Designing a minibinder against chorismate mutase

The target is a chorismate mutase from Neisseriales, possibly a single domain of it. Every structure and binding outcome here is computed, and none has been measured.

Target sequence: MNEIERLRLQISKVDKDIIELIAKRQDLAKKIGEYKKKNNMQVYDHAREVLLREFHDSVSNEHKISATMIARIFEILIEESRKVQSDE

Starting binder: QNDEEELEQYREAYIEAYIMLREIRREMEENKGGDEEEKEELAELIRIYKRVLKRILKKIKKVLEEMKQ

Predicted starting complex, target first:
């Protein structure tokens, strides 16, 4: 196995782990939505999204990766999470 | 008016971050004799939320400064 084939195998393992973590995140979002519905809470929480952005920026900076890239990724994840919480 | 709405959103975010930090610290205390990997993960979250609080506070101060003008 040459070096590029070895690196591509490692990327596949990482991609699998990322997808599994995304799935876990969506399952937690679903449980949060059930809790909100049971307690008559609104699905959309702008203050929560502000907190999340600061959290993601802080972690992105620590790992020296693009905060803009991470923000775009989590914008998609958060939008999908809102759909799971509200059946939209 | 928009500055006041932005300030309120940052204040709410600060309170939520503070509550999360408090709960993480409580979980760390309950897990003192527990799994070393889990303790390290909780410690990392504590460091992250401390930075988040500082970042939000800085933004609150900036909004307040702009409102004085």
């Amino acid at each position: 196995m040459n070096e590029i084939e070895r690196l591509r195998l490692q990327i596949s393992k990482v991609d699998k782990d990322i997808i599994e973590l995304i799935a876990k995140r969506q399952d937690l979002a679903k449980k949060i939505g059930e809790y909100k519905k049971k307690n008559n809470m609104q699905v959309y929480d702008h203050a929560r999204e502000v907190l999340l952005r600061e959290f993601h920026d802080s972690v992105s900076n620590e790992h020296k990766i693009s905060a803009t890239m991470i923000a775009r990724i989590f914008e998609i994840l958060i939008e999908e999470s809102r759909k799971v919480q509200s059946d939209e | 008016q928009n500055d006041e709405e932005e300030l309120e959103q940052y204040r709410e975010a600060y309170i939520e971050a503070y509550i999360m930090l408090r709960e993480i610290r409580r979980e760390m205390e309950e897990n003192k004799g527990g799994d070393e990997e889990e303790k390290e993960e909780l410690a990392e979250l504590i460091r992250i939320y401390k930075r988040v609080l500082k970042r939000i506070l800085k933004k609150i101060k900036k909004v307040l400064e702009e409102m004085k003008q």

The 69-residue binder lays two helices against a mostly helical stretch of the target. From its first helix, Gln9 hydrogen-bonds to target His46, while Tyr10, Ala13 and Ala17 cover target Val50 and Leu51. From its second, Leu45, Ile48, Tyr49 and Val52 gather around target Phe55, and Arg51, Arg55 and Lys59 pair with target acids. Each step edits the baseline, the best design so far.

Step 1. What does Ala13Ile + Leu45Ile + Arg55Met do to the starting design?

Prediction: Affinity is lower. Ile13 adds a contact with target Ala47, but nearby, binder Gln9 and Tyr10 stop packing against target His46 and Val50, suggesting that the extra bulk shifts the first helix. Ile45 only grazes target Phe55, and neutral Met55 gives up the salt bridges to target Glu54 and Asp57. The starting design remains the baseline.

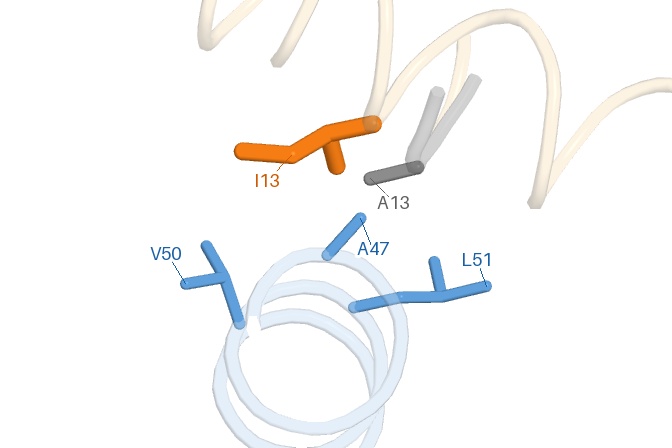
Ala13Ile beside target Ala47, Val50 and Leu51, with the old side chain gray, the new one orange and target residues blue. Throughout, dashed lines are the polar contacts of just the one model drawn; a bond that most other predictions lack is treated as absent in the text.

Step 2. How does Glu12Arg + Ile19Arg + Met20Glu compare?

Prediction: It comes out ahead. Arg12 rests against target Ala47, which Glu12 hardly reached, and binder Gln9 gains a hydrogen bond to that residue's backbone. Where Met20 had no lasting contact, Glu20 forms a salt bridge with target Arg48. Position 19 stays off the interface. The new charge pair plausibly helps, though no edit is tested alone. All three enter the baseline.

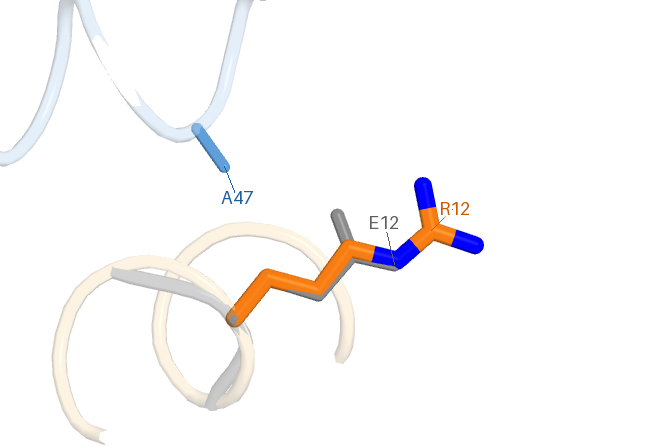
Glu12Arg beside target Ala47.

Step 3. What follows from Glu16Met + Arg25Gln + Lys39Ala?

Prediction: Affinity is higher. Binder Glu16 paired with target Arg48 but also lay near the like charge of target Asp45. Met16 removes that repulsion and lays a flexible, nonpolar chain across target Ala47, Arg48 and Leu51, while binder Glu20 still supplies a partner for the arginine. Positions 25 and 39 make no stable target contact, so Met16 is the likeliest contributor. All three edits are carried forward into the new baseline.

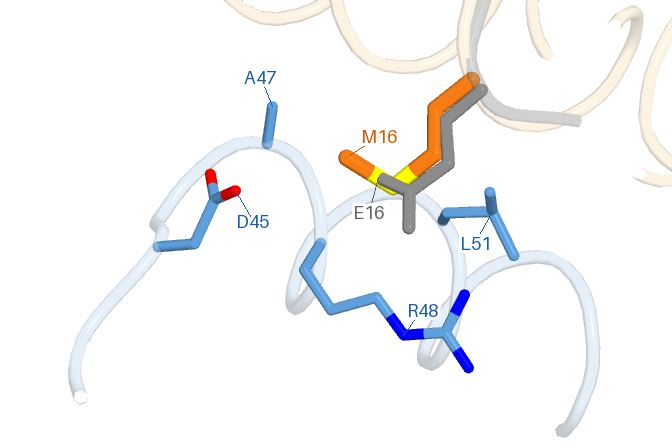
Glu16Met among target Asp45, Ala47, Arg48 and Leu51.

Step 4. How does Gln9Leu + Ala13Glu + Arg51Gln fare?

Prediction: It falls far behind, and no reliable bound arrangement emerges, so only the old contacts offer clues. Leu9 lacks the amide that could hydrogen-bond to the backbone of target Ala47. Glu13 would press a charge against nonpolar target Val50 and Leu51, and Gln51 cannot form a salt bridge with target Glu62. The baseline stands.

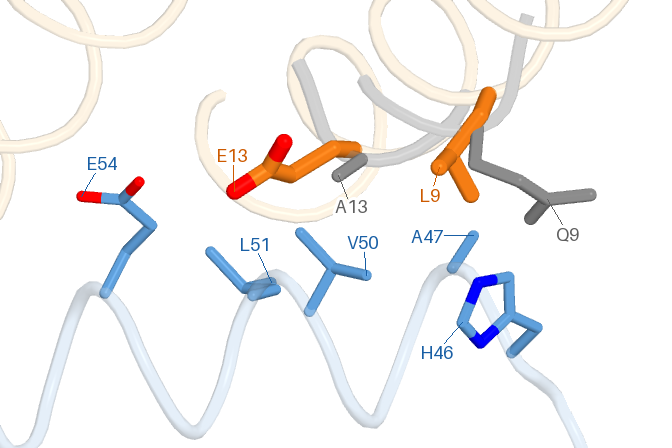
Ala13Glu and Gln9Leu with target His46, Ala47, Val50, Leu51 and Glu54.

Step 5. What is the effect of Glu20Val + Val52Leu + Arg55Pro?

Prediction: The combination is strongly unfavorable. Val20 loses the pairing with target Arg48, while Leu52 meets the same target Glu54 and Phe55 as valine did. Pro55 forfeits the salt bridges to target Glu54 and Asp57 and, lacking a backbone amide hydrogen, may also distort the second helix. None is kept.

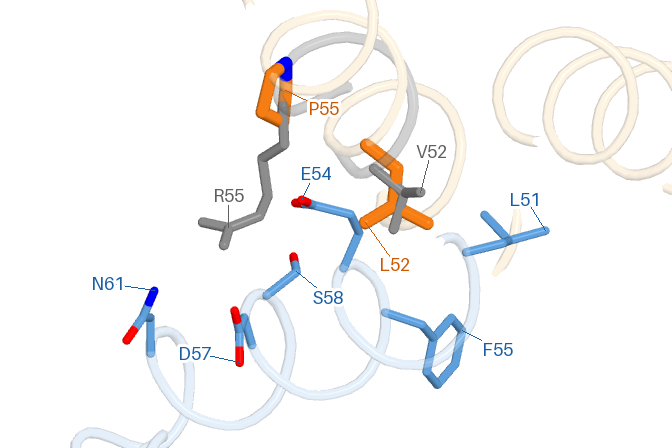
Val52Leu and Arg55Pro facing target Leu51, Glu54, Phe55, Asp57, Ser58 and Asn61.

Step 6. Where does Glu20Trp + Tyr49Ile + Arg55Tyr land?

Prediction: Affinity is much lower. Trp20 trades the salt bridge to target Arg48 for contact with target Leu51 and Phe55, but binder Met16 and Ala17 lose that leucine, as though displaced by the large ring. Ile49 no longer reaches target Phe55, and Tyr55 leans on target Glu54 without offering a complementary charge. The baseline is unchanged.

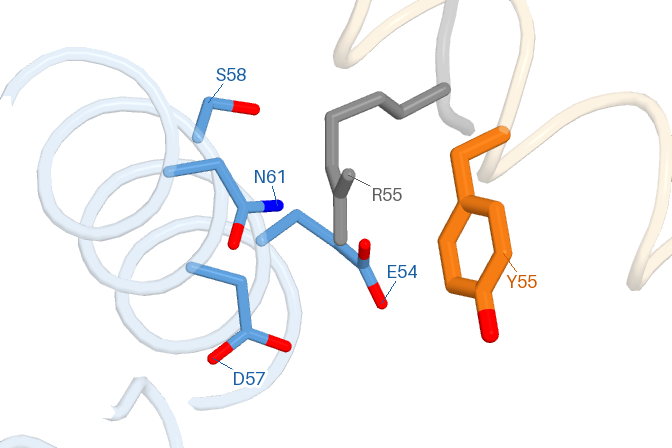
Arg55Tyr near target Glu54, Asp57, Ser58 and Asn61.

Step 7. What happens with Tyr10Lys + Leu45Tyr + Ile48Trp?

Prediction: The design comes out well behind, with its placement on the target uncertain. Lys10 replaces the ring that covered target Val50 with a charged chain. Binder Leu45 and Ile48 both lay against target Phe55, the latter also against target Val59, and two large aromatics may overfill that space. The edits are dropped.

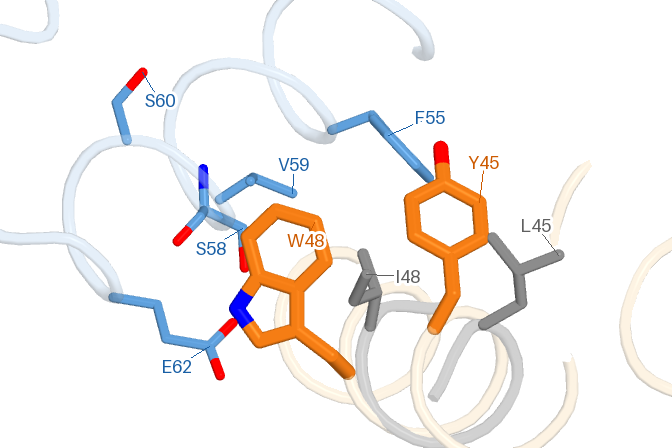
Ile48Trp and Leu45Tyr, overlaid on the earlier pose, with target Phe55, Ser58, Val59, Ser60 and Glu62.

Step 8. How does Tyr49Met + Arg51Lys + Arg55Gln affect binding?

Prediction: Affinity drops sharply, and the model settles on no trustworthy complex. Met49 removes an aromatic neighbor of target Phe55, and Gln55 removes the charge facing target Glu54 and Asp57. Lys51 stays positive but may be less able than arginine's broad tip to engage target Ser58 and Glu62 together. The baseline holds.

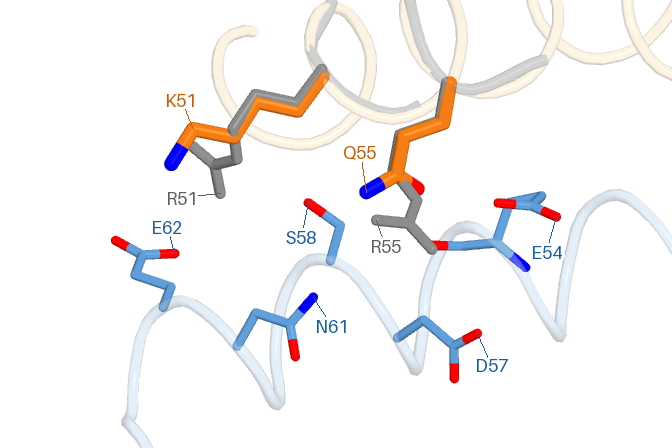
Arg55Gln and Arg51Lys, overlaid on the earlier pose, with target Glu54, Asp57, Ser58, Asn61 and Glu62.

Step 9. What comes of Gln9Glu + Ala13Glu + Lys59Asp?

Prediction: These edits are highly unfavorable and leave the binding position unresolved. Glu9 gives up the amide donor near target Ala47, and Glu13 again faces nonpolar target Val50 and Leu51. Asp59 would turn the salt bridge with target Glu54 into a meeting of like charges. They are set aside.

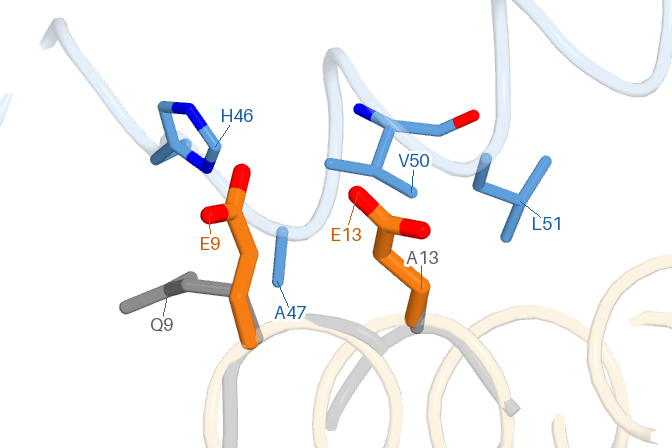
Ala13Glu and Gln9Glu, overlaid on the earlier pose, with target His46, Ala47, Val50 and Leu51.

Step 10. How does Glu20Asp + Ile48Gln + Lys59Phe compare with the baseline?

Prediction: It trails by a wide margin, without a dependable docked structure. Asp20 keeps its charge near target Arg48, on a shorter chain. The other edits look more disruptive: Gln48 brings a polar group to target Phe55 and Val59, and Phe59 cannot balance the charge of target Glu54. Nothing is carried forward.

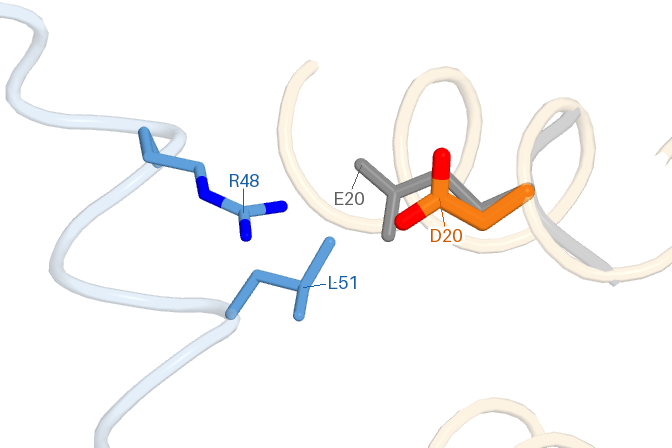
Glu20Asp, overlaid on the earlier pose, with target Arg48 and Leu51.

Step 11. What does Glu20Lys + Tyr49Arg + Arg51Asn do?

Prediction: Affinity is far lower, and the binder finds no convincing placement. Lys20 would probably repel target Arg48, which glutamate attracted. Arg49 puts a charge where a ring met target Phe55, and short, neutral Asn51 cannot replace the salt bridge to target Glu62. The baseline stays.

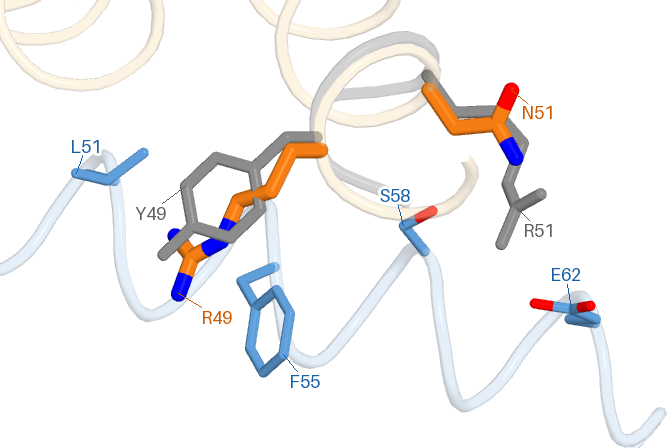
Tyr49Arg and Arg51Asn with target Leu51, Phe55, Ser58 and Glu62.

Step 12. What is the result of Gln9Trp + Arg12Trp + Glu20Phe?

Prediction: The variant comes out behind. Each ring finds a partner on the target: Trp9 meets His46 and Ala47, Trp12 meets Tyr44 instead of Ala47, and Phe20 meets Leu51. That packing apparently does not repay the loss of the hydrogen bond to the backbone of target Ala47 and the salt bridge to target Arg48. The edits are discarded.

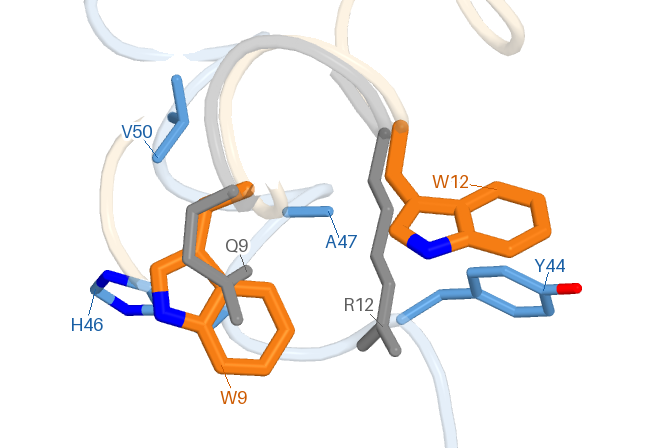
Gln9Trp and Arg12Trp with target Tyr44, His46, Ala47 and Val50.

Step 13. How does Gln9Asp + Arg12Glu + Glu40Arg fare?

Prediction: Affinity is essentially unchanged. Asp9 stays against target His46 and hydrogen-bonds to it, in place of the bond to the backbone of target Ala47. Glu12 only brushes that alanine, and position 40 has no lasting target contact either way. Undoing Glu12Arg with no net cost suggests that the arginine is dispensable, unless the other edits compensate. The baseline is retained.

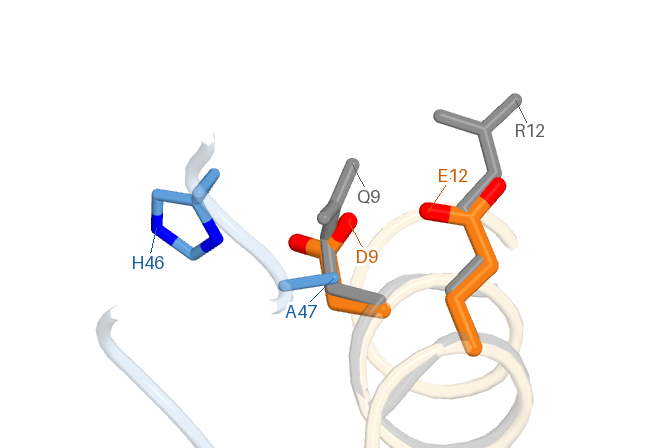
Gln9Asp and Arg12Glu beside target His46 and Ala47.

Step 14. Where does Ala13Leu + Tyr49Phe + Val52Ile land?

Prediction: It ends up far behind. All three positions keep their partners, and Phe49 adds target Leu51. Yet binder Gln9 loses target His46 and Ala47, and binder Tyr10 loses target Val50. A similar loss accompanied Ala13Ile, so a larger side chain at binder position 13 probably pries this end of the helix away. None of the edits is kept.

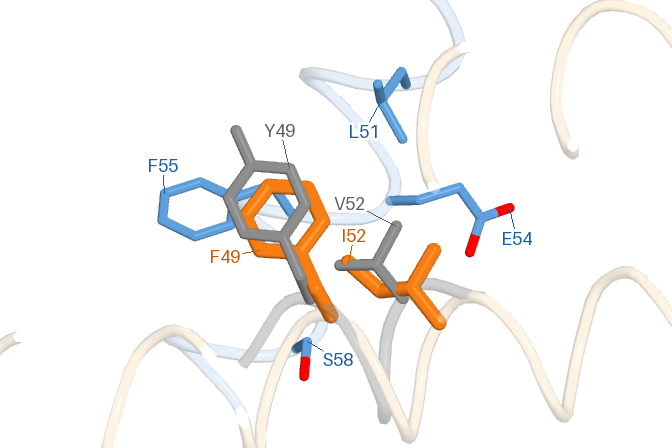
Val52Ile and Tyr49Phe with target Leu51, Glu54, Phe55 and Ser58.

Step 15. What follows from Arg12Tyr + Glu20Ala + Leu45Arg?

Prediction: The set is unfavorable. Tyr12 keeps target Ala47 and adds target Tyr44, but Ala20 cannot pair with target Arg48, and Arg45 leaves target Phe55. A gain at the rim seems not to offset those losses, and the baseline remains.

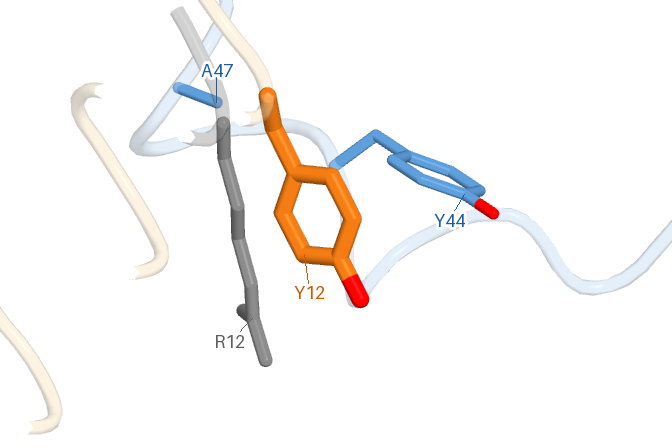
Arg12Tyr beside target Tyr44 and Ala47.

Step 16. What happens with Glu20Asp + Ile48Tyr + Val52Ile?

Prediction: Affinity is much lower. Asp20 preserves the salt bridge to target Arg48, and Ile52 keeps valine's partners. Tyr48 holds target Phe55 and Val59, extends to target Ser58 and hydrogen-bonds to target Glu62. Binder Met16 does lose target Leu51, but the contacts do not explain so large a drop. Crowding around target Phe55 is one possibility. The baseline is kept.

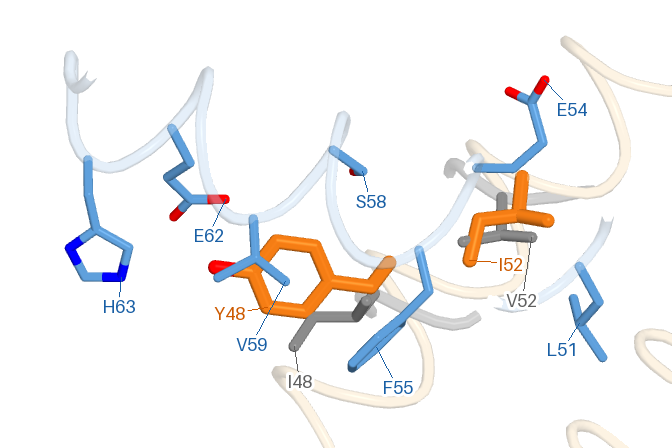
Ile48Tyr and Val52Ile with target Leu51, Glu54, Phe55, Ser58, Val59, Glu62 and His63.

Step 17. What is the effect of Leu45Met + Arg51Val + Arg55Thr?

Prediction: The design comes out behind. Met45 still lies against target Phe55, but short, neutral Val51 and Thr55 scarcely reach target Ser58 and Glu54, and the arginines' salt bridges are gone. Binder Arg47 takes over the pairing with target Glu62, which may soften the loss. These edits are not adopted.

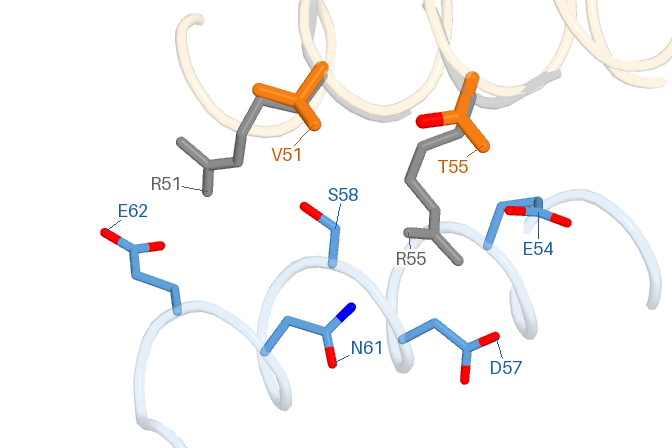
Arg55Thr and Arg51Val with target Glu54, Asp57, Ser58, Asn61 and Glu62.

The best design overall is the one from step 3, carrying Glu12Arg + Glu16Met + Ile19Arg + Met20Glu + Arg25Gln + Lys39Ala. Its interface is modelled with confidence, and its predicted affinity is far higher than that of the start.

Final binder: QNDEEELEQYRRAYIMAYRELREIQREMEENKGGDEEEAEELAELIRIYKRVLKRILKKIKKVLEEMKQ

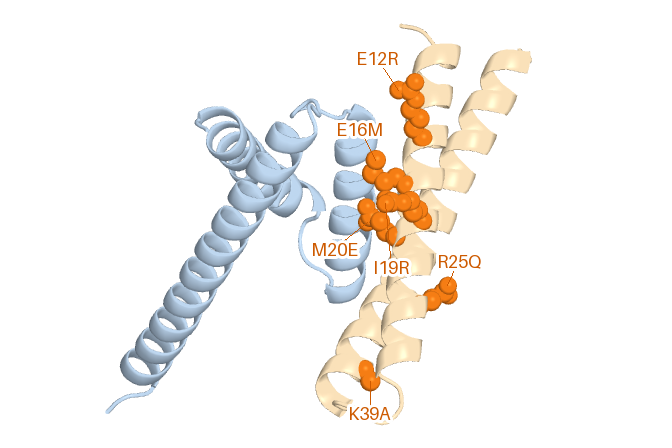
The final complex, with the target pale blue, the binder pale orange and side chains that differ from the start as orange spheres.

What does this target want from a binder? Edits always came in groups, so each preference is an inference. On the binder's first helix, the predictions favor small Ala13, flanked by Tyr10 and Ala17, over target Val50 and Leu51. They favor nonpolar Met16 near target Asp45 and Leu51, with acidic Glu20 facing target Arg48. Binder position 9 suits a hydrogen-bonding side chain, Gln or Asp, while position 12 appears more tolerant.

On the second helix, the predictions favor Leu45, Ile48, Tyr49 and Val52 fitted around target Phe55, bordered by long, positive Arg51, Arg55 and Lys59 reaching target Glu62, Asp57 and Glu54. They disfavor added bulk at binder positions 13, 48 and 52, charges against the nonpolar patch, and loss of those salt bridges, even when the replacement touches more of the target.